The target is the ArnR1-like winged helix-turn-helix domain-containing protein of Candidatus Methanomassiliicoccus intestinalis.

Target sequence: MELDKHQQAMIKHLFKNGRMKKSEVYTVVPTGGNRARKLDEMKSWGFVTYDLRKYENNTTFVELTEKGKMIAQRLIEIDQISEGKVPENQVL

Starting nanobody, numbered sequentially along the chain: QVQLVESGGGLVQTGGSLRLSCAASGRTSKIVFSGWFRQAPGKEREFVSSIYSQIPGTFYANSVKGRFTISRDNAKNTVYLQMNSLKAEDTAVYYCAAKVLLEDSDGSLYFEIYWGQGTQVTVSS

Co-folded model of the target and the binder:
């Protein structure tokens, strides 16, 4: 599988802010960017989980899995390297 | 930003034990990974142990496996290193380090490593 830029943005958003409403995950992707399909793909790959709260107007909450958190960290590290922001002594 | 303060170092005989603590303050919810490093005189700083903050996972250098145990208490924002069966070669300054999630002005995310001041561990025979 390959994560596109929209999926990467959604994973990073979740990593920064934690569990949130599905609608809040979508805010980092332009309208018409297939954001529902793209998030569902990440769920199918095991990067996110959904928690449907039917007694809260059927609101769905989204959270990164352990695998999703690992992917998010690697994506941020890749961006950091490509932008030249890697500390000289990177041991962690 | 994050500040790290080590404590628990001292003088101990071979075979003895010490417990190091690393207390974090500041934006501690943004710590994703913490670890211990050590540096003996005339040697390069070397990895000792590390632990994830948000998911399971601990790591150890081969030289300390079975003798040292890393743990965390998230309520106290503190990481511990239990050092048992200490040897003369464990003598070093021990440093706590934390990998912290930061955001620049354009919203890009990156990690930065923060270090404590170090605590001396001396193992005498």
């Amino acid at each position: 599988m390959e994560l596109d830029k929209h999926q990467q943005a959604m994973i990073k958003h979740l990593f920064k802010n934690g569990r949130m409403k599905k609608s809040e995950v979508y805010t980092v992707v332009p309208t018409g960017g297939n954001r529902a399909r793209k998030l569902d793909e990440m769920k199918s790959w095991g990067f996110v989980t959904y928690d449907l709260r039917k007694y809260e107007n059927n609101t769905t909450f989204v959270e990164l899995t352990e695998k999703g958190k690992m992917i998010a960290q690697r994506l941020i590290e890749i961006d950091q390297i490509s932008e030249g922001k890697v500390p000289e002594n990177q041991v962690l | 930003q994050v500040q790290l303060v080590e404590s628990g170092g001292g003088l101990v005989q071979t075979g003895g034990s010490l417990r190091l603590s690393c207390a974090a303050s500041g934006r501690t919810s943004k710590i994703v990974f913490s670890g211990w490093f050590r540096q003996a005189p005339g040697k390069e700083r070397e990895f000792v142990s590390s632990i994830y903050s948000q998911i399971p996972g601990t790591f150890y250098a081969n030289s300390v496996k079975g003798r040292f145990t890393i743990s965390r208490d998230n309520a106290k924002n503190t990481v511990y290193l239990q050092m048992n069966s200490l040897k003369a070669e464990d003598t070093a300054v021990y440093y706590c380090a934390a990998k912290v999630l930061l955001e620049d002005s354009d919203g890009s995310l990156y990690f930065e490593i923060y270090w404590g001041q170090g605590t001396q561990v001396t193992v005498s025979s």

All structures and outcomes here came from computer prediction, and nothing was measured in a laboratory.

## Step 1: I55R

The binder's I55, in CDR2, lay against target residues E66, K69 and M70. With I55R, predicted binding was weaker, so the starting design remained the parent sequence. Arginine formed a salt bridge with E66 but left K69 and M70, and the binder's P56 lost touch with E66. One charge pair apparently could not replace the broader contact.

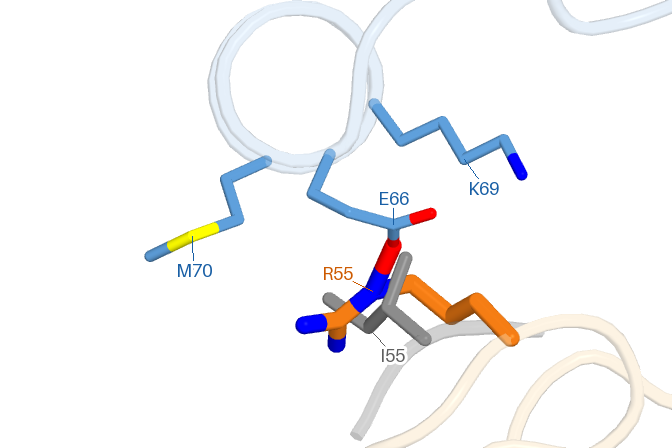
I55R near E66, K69 and M70, with the old side chain gray, the new one orange and target residues blue. Only one of the repeated predictions is pictured each time, with dashes for its possible hydrogen bonds; the text counts only contacts that most of the models share.

## Step 2: V32M, P56I, E103V

Three loops changed together: V32 (CDR1) had touched the target's F15, P56 (CDR2) its E66, and E103 (CDR3) had formed a salt bridge with its K16. The variant was predicted to bind far worse and could not be placed reliably. Losing the salt bridge may have contributed, but no single mutation could be blamed.

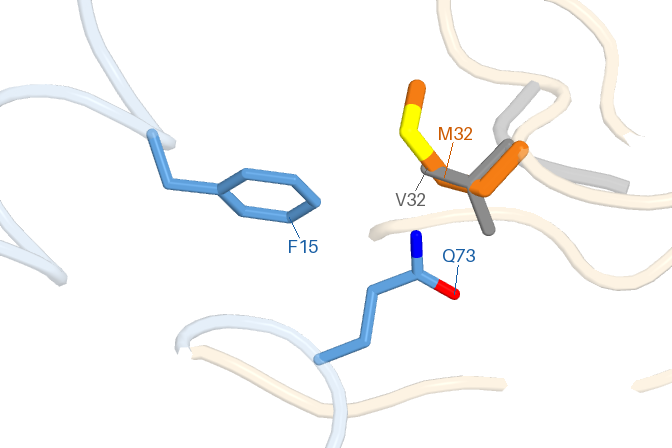
V32M beside target residues F15 and Q73.

## Step 3: F111N

F111, in CDR3, rested its ring on the target's F15, Q73, I76 and E77, while its backbone hydrogen-bonded to Q80. F111N was predicted to be severely damaging, leaving no dependable binding arrangement. A small polar amide probably could not cover the surface that the ring had buried.

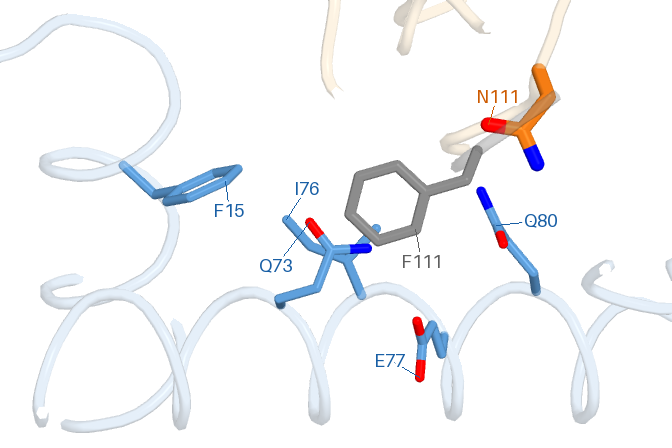
F111N among target residues F15, Q73, I76, E77 and Q80.

## Step 4: G57T, T58A

Neither of these CDR2 residues had made lasting contact with the target. The pair was predicted to be tolerated, with no clear gain, and was not kept. The binder's T57 and Y52 now reached the target's M70, while its L101 left the target's I76, changes that may have offset each other.

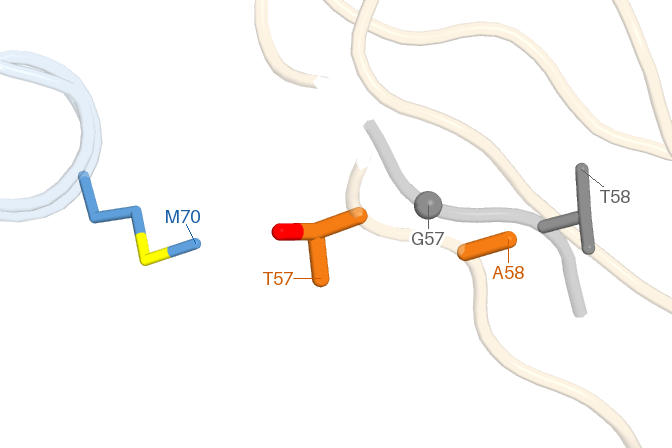
G57T and T58A near the target's M70.

## Step 5: L109F

The CDR3 leucine sat against the target's K16 and I76. Replacing it with phenylalanine left the design far behind in the prediction, with no trustworthy placement. Both side chains are hydrophobic, so the likelier problem was fitting a larger, rigid ring into this spot.

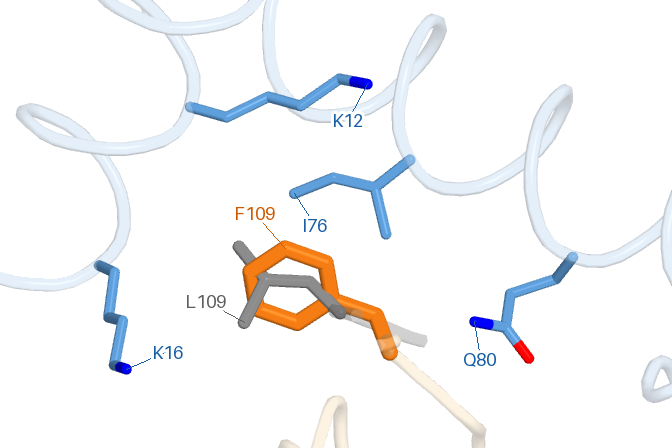
L109F with target residues K12, K16, I76 and Q80.

## Step 6: Y52T, F111L

Y52, in CDR2, only grazed the target's Q73 and R74, whereas F111 lay across the patch around its F15 and I76. The double mutant underperformed heavily in silico, and its position on the target was uncertain. Leucine may have been too small to replace the ring, although Y52T could have shared the cost.

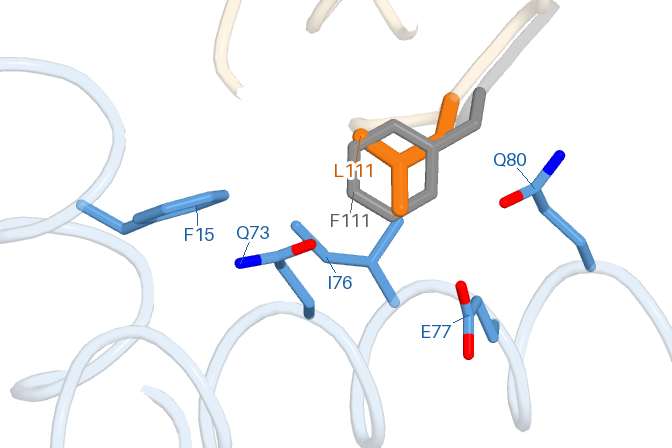
F111L among target residues F15, Q73, I76, E77 and Q80.

## Step 7: F33T, I55Q

F33, in CDR1, touched the target's L92, and I55 spanned its E66, K69 and M70. Predicted binding was stronger with both mutations, and this variant became the parent sequence.

T33 still met L92, while Q55 kept only K69. The binder's Q54 gained a backbone hydrogen bond with K69, its framework F37 moved from the target's V91 to N89, and its F47 took up V91. Binder L101 lost target I76. A modest resettling of the interface may explain the gain, which could not be assigned to either mutation.

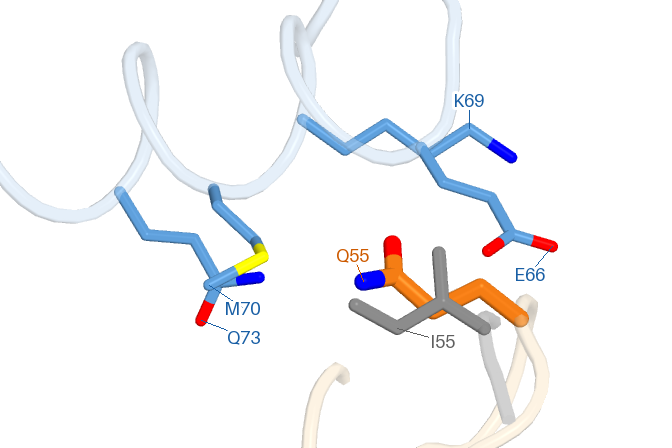
I55Q near target residues E66, K69, M70 and Q73.

## Step 8: S34T, Y110D, F111V

S34, in CDR1, brushed the target's L92; in CDR3, Y110 leaned on its Q80 and F111 covered its F15 and I76 patch. Together the mutations were predicted to be very damaging, and no reliable complex emerged. Removing two adjacent aromatic rings probably stripped away much of the loop's contact surface.

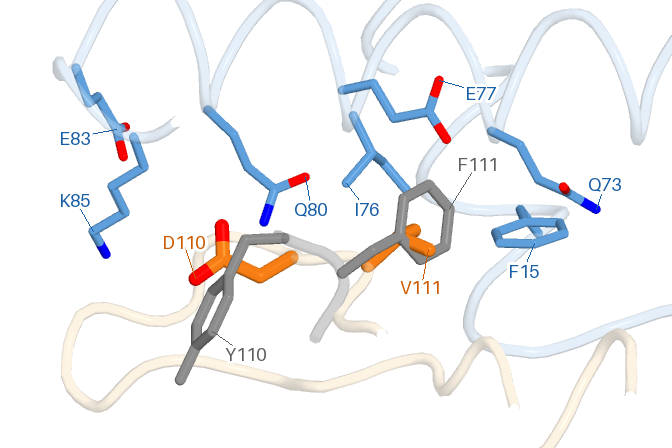
F111V and Y110D with target residues including F15, I76, Q80, E83 and K85.

## Step 9: F111V

Here the valine substitution came alone, replacing the ring that touched the target's F15, Q73, I76 and E77. Predicted binding was much weaker. V111 preserved the backbone hydrogen bond to Q80 but lost all four other contacts. New contacts from the binder's V32 and T33 to target Q73, and from its Y52 to target M70, did not compensate. Hydrophobicity without the ring's size and shape seemed insufficient.

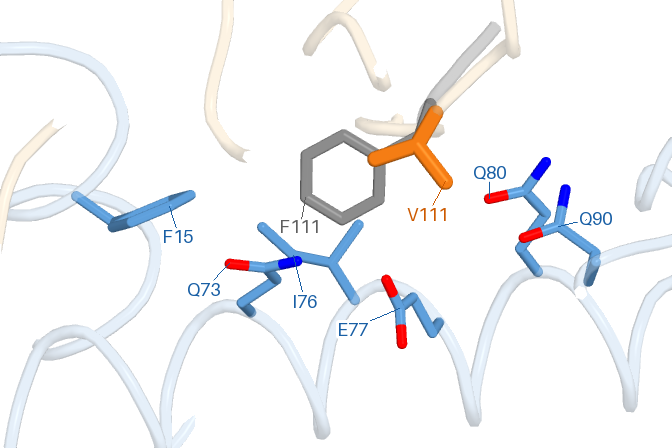
F111V with target residues including F15, Q73, I76, E77 and Q80.

## Step 10: Y52P, L109F

In this parent sequence, Y52 skimmed the target's R74, and L109 touched its K12, K16 and I76. The variant came out far behind in the prediction and lacked a credible placement. L109F had done similar harm alone in step 5, so it could account for the result, leaving the proline's effect unknown.

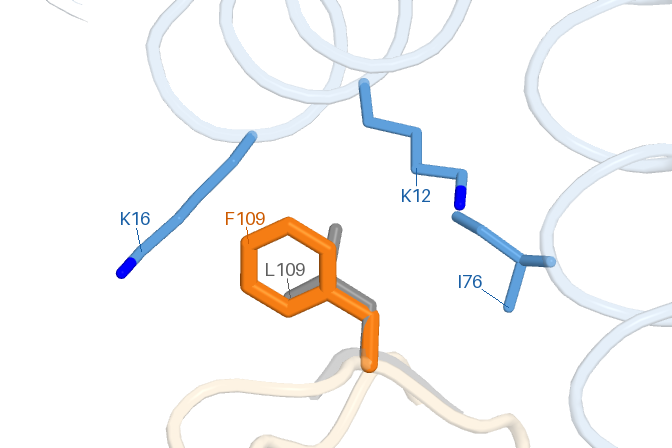
L109F beside target residues K12, K16 and I76.

## Step 11: A98L, D104T

Both positions belong to CDR3. A98 had marginal contact with the target's L92, and D104 formed a salt bridge with its K85 while sitting near the like-charged E83. Predicted binding was essentially unchanged, and the parent sequence stayed.

Neither new residue engaged the target consistently, although the binder's K30 and Q54 gained contacts with target F15, and its Q55 with target E66. Losing an attraction and a repulsion together may have roughly balanced out.

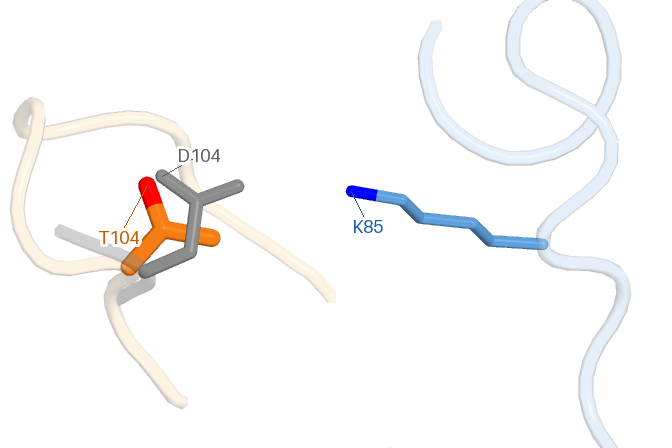
D104T near the target's K85.

## Step 12: A97Y

A97, at the base of CDR3, had only a glancing contact with the target's L92. The tyrosine variant underperformed in silico. Y97 reached the target's V91, as did the binder's F37, but F37 gave up target N89 and L92, and F47 lost V91. The added bulk probably disturbed how the target's tail lay against the framework.

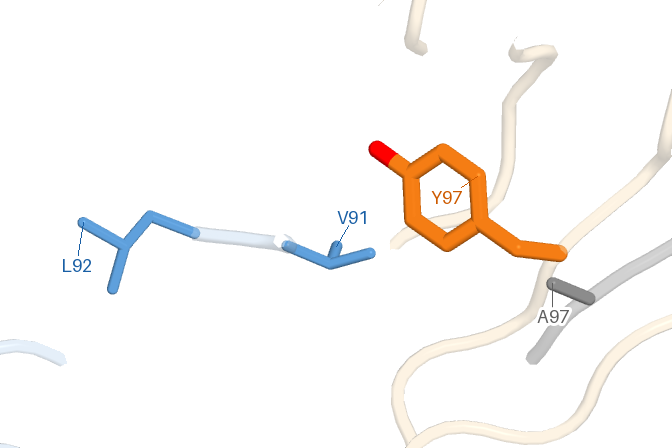
A97Y beside target residues V91 and L92.

## Step 13: Y52N, Q55I, L102R

Y52 had been at the fringe of the target's R74, Q55 touched its K69, and L102, in CDR3, had no regular partner. This combination outperformed the parent sequence in silico and replaced it.

I55 again spanned the target's E66, K69 and M70, while N52 and R102 made no persistent contacts. The binder's F37 regained target V91, and its K99 no longer sat close to the like-charged target R74. These shifts may have helped, but they did not reveal which mutation mattered.

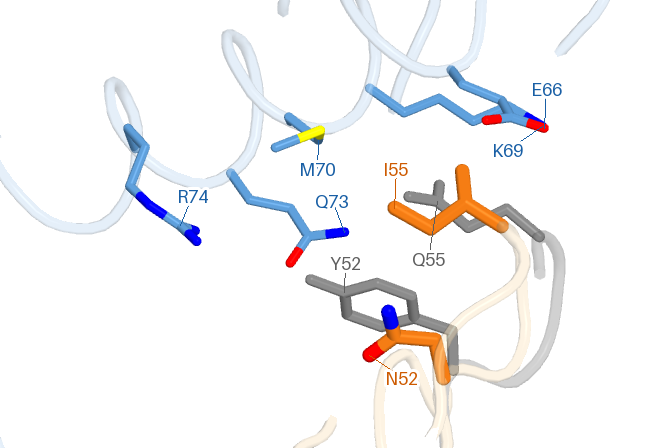
Q55I and Y52N near target residues E66, K69, M70, Q73 and R74.

## Step 14: F111R

F111 still lay on the target's F15, Q73, I76 and E77. With arginine there, the nanobody was predicted to bind much worse and found no convincing position. Although E77 offered a possible charge partner, a flexible, charged chain was presumably a poor substitute for a ring against F15 and I76.

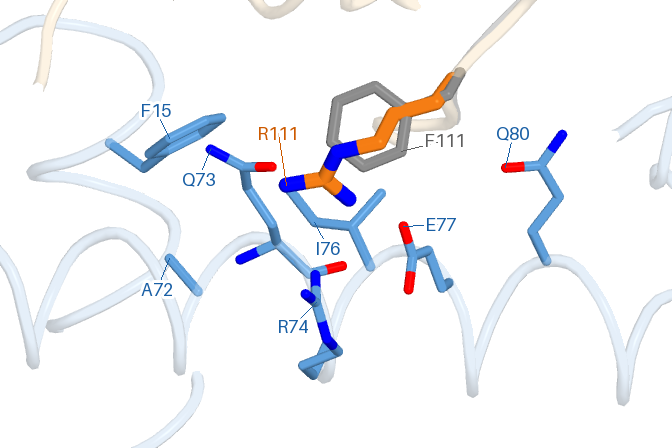
F111R laid onto the earlier design's pose, with target residues including F15, Q73, I76 and E77.

## Step 15: I55Q

Glutamine returned on its own, replacing the isoleucine that touched the target's E66, K69 and M70. The mutation was predicted to be advantageous and was carried into the parent sequence.

Q55 kept E66 and M70 and added a hydrogen bond to the target's Q73. The binder's Q54 reached target F15, although its K99 again approached target R74. A neutral amide seemed to combine surface contact with hydrogen bonding better than isoleucine or arginine. This also suggested that the gain in step 13 had come from Y52N, L102R or both.

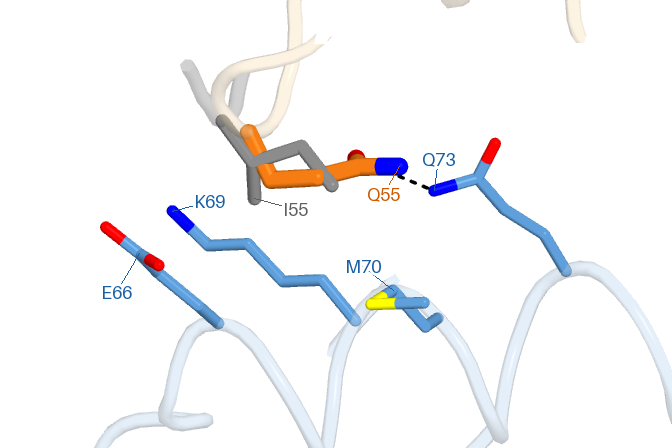
I55Q among target residues E66, K69, M70 and Q73.

## Step 16: K99Y, L101F

In CDR3, K99 formed a salt bridge with the target's E77, lay near its R74, and both touched L92 and hydrogen-bonded to its backbone. L101 rested on the target's F15 and K16. Predicted binding fell sharply, and the complex could not be modelled with confidence. Tyrosine could not supply the salt bridge and phenylalanine may have crowded its site, but their effects were not separated.

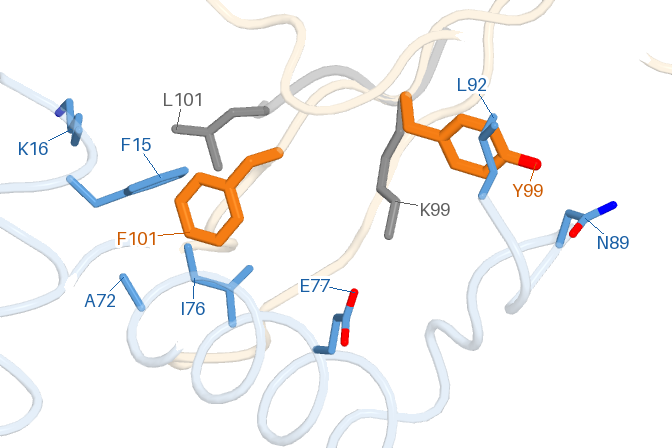
K99Y and L101F laid onto the earlier design's pose, with target residues including F15, K16, E77 and L92.

## Step 17: G35I, L109M

G35, in CDR1, made slight contact with the target's L92, and L109 lay against its K16 and I76. The pair came out far behind in the prediction and was dropped.

M109 kept both contacts and added target K12, while I35 had no stable partner. Elsewhere, the binder's K30, F47 and Q54 lost their respective contacts with target K16, V91 and F15, though its W115 gained V91. Either mutation could have shifted the fit, and the contacts did not explain so large a drop.

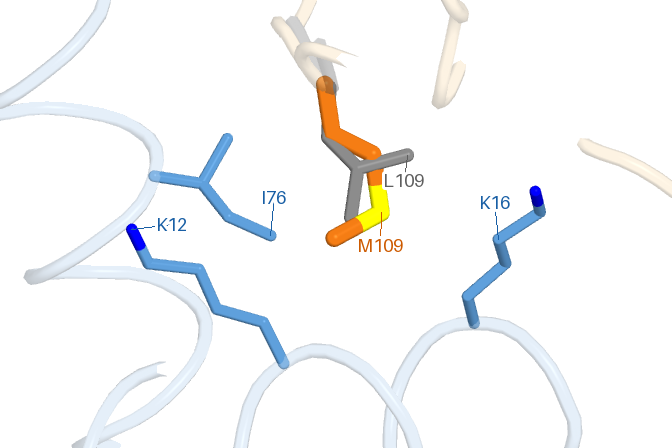
L109M beside target residues K12, K16 and I76.

## The design and its target

The best design was that of step 15, carrying F33T, Y52N, I55Q and L102R. It was predicted to bind far better than the start, with a confidently modelled interface.

Final sequence: QVQLVESGGGLVQTGGSLRLSCAASGRTSKIVTSGWFRQAPGKEREFVSSINSQQPGTFYANSVKGRFTISRDNAKNTVYLQMNSLKAEDTAVYYCAAKVLREDSDGSLYFEIYWGQGTQVTVSS

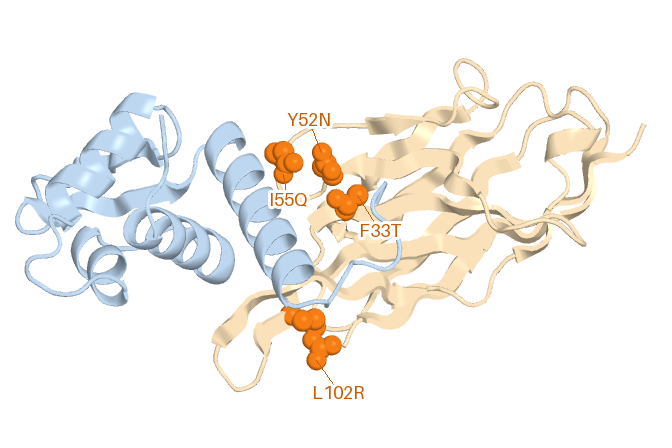
The final complex, with the target pale blue, the binder pale orange and side chains that differ from the start as orange spheres.

The predictions favored a CDR3 anchored on the target's helices, above all by phenylalanine at binder position 111 against target F15, Q73, I76 and E77. Asparagine, valine and arginine were each very damaging there alone. Leucine suited position 109, beside target K16 and I76, where phenylalanine was best avoided. The binder's K99 and E103 supplied charges complementary to target E77 and K16, though neither was tested alone, while D104's salt bridge appeared dispensable.

At binder position 55, facing target E66, M70 and Q73, the predictions preferred neutral, hydrogen-bonding glutamine to isoleucine, and isoleucine to arginine. At the target's tail, they favored leaving N89, V91 and L92 against the framework rings F37 and F47, with a small residue at position 97. Throughout, a new contact was of little predicted value when it displaced existing ones.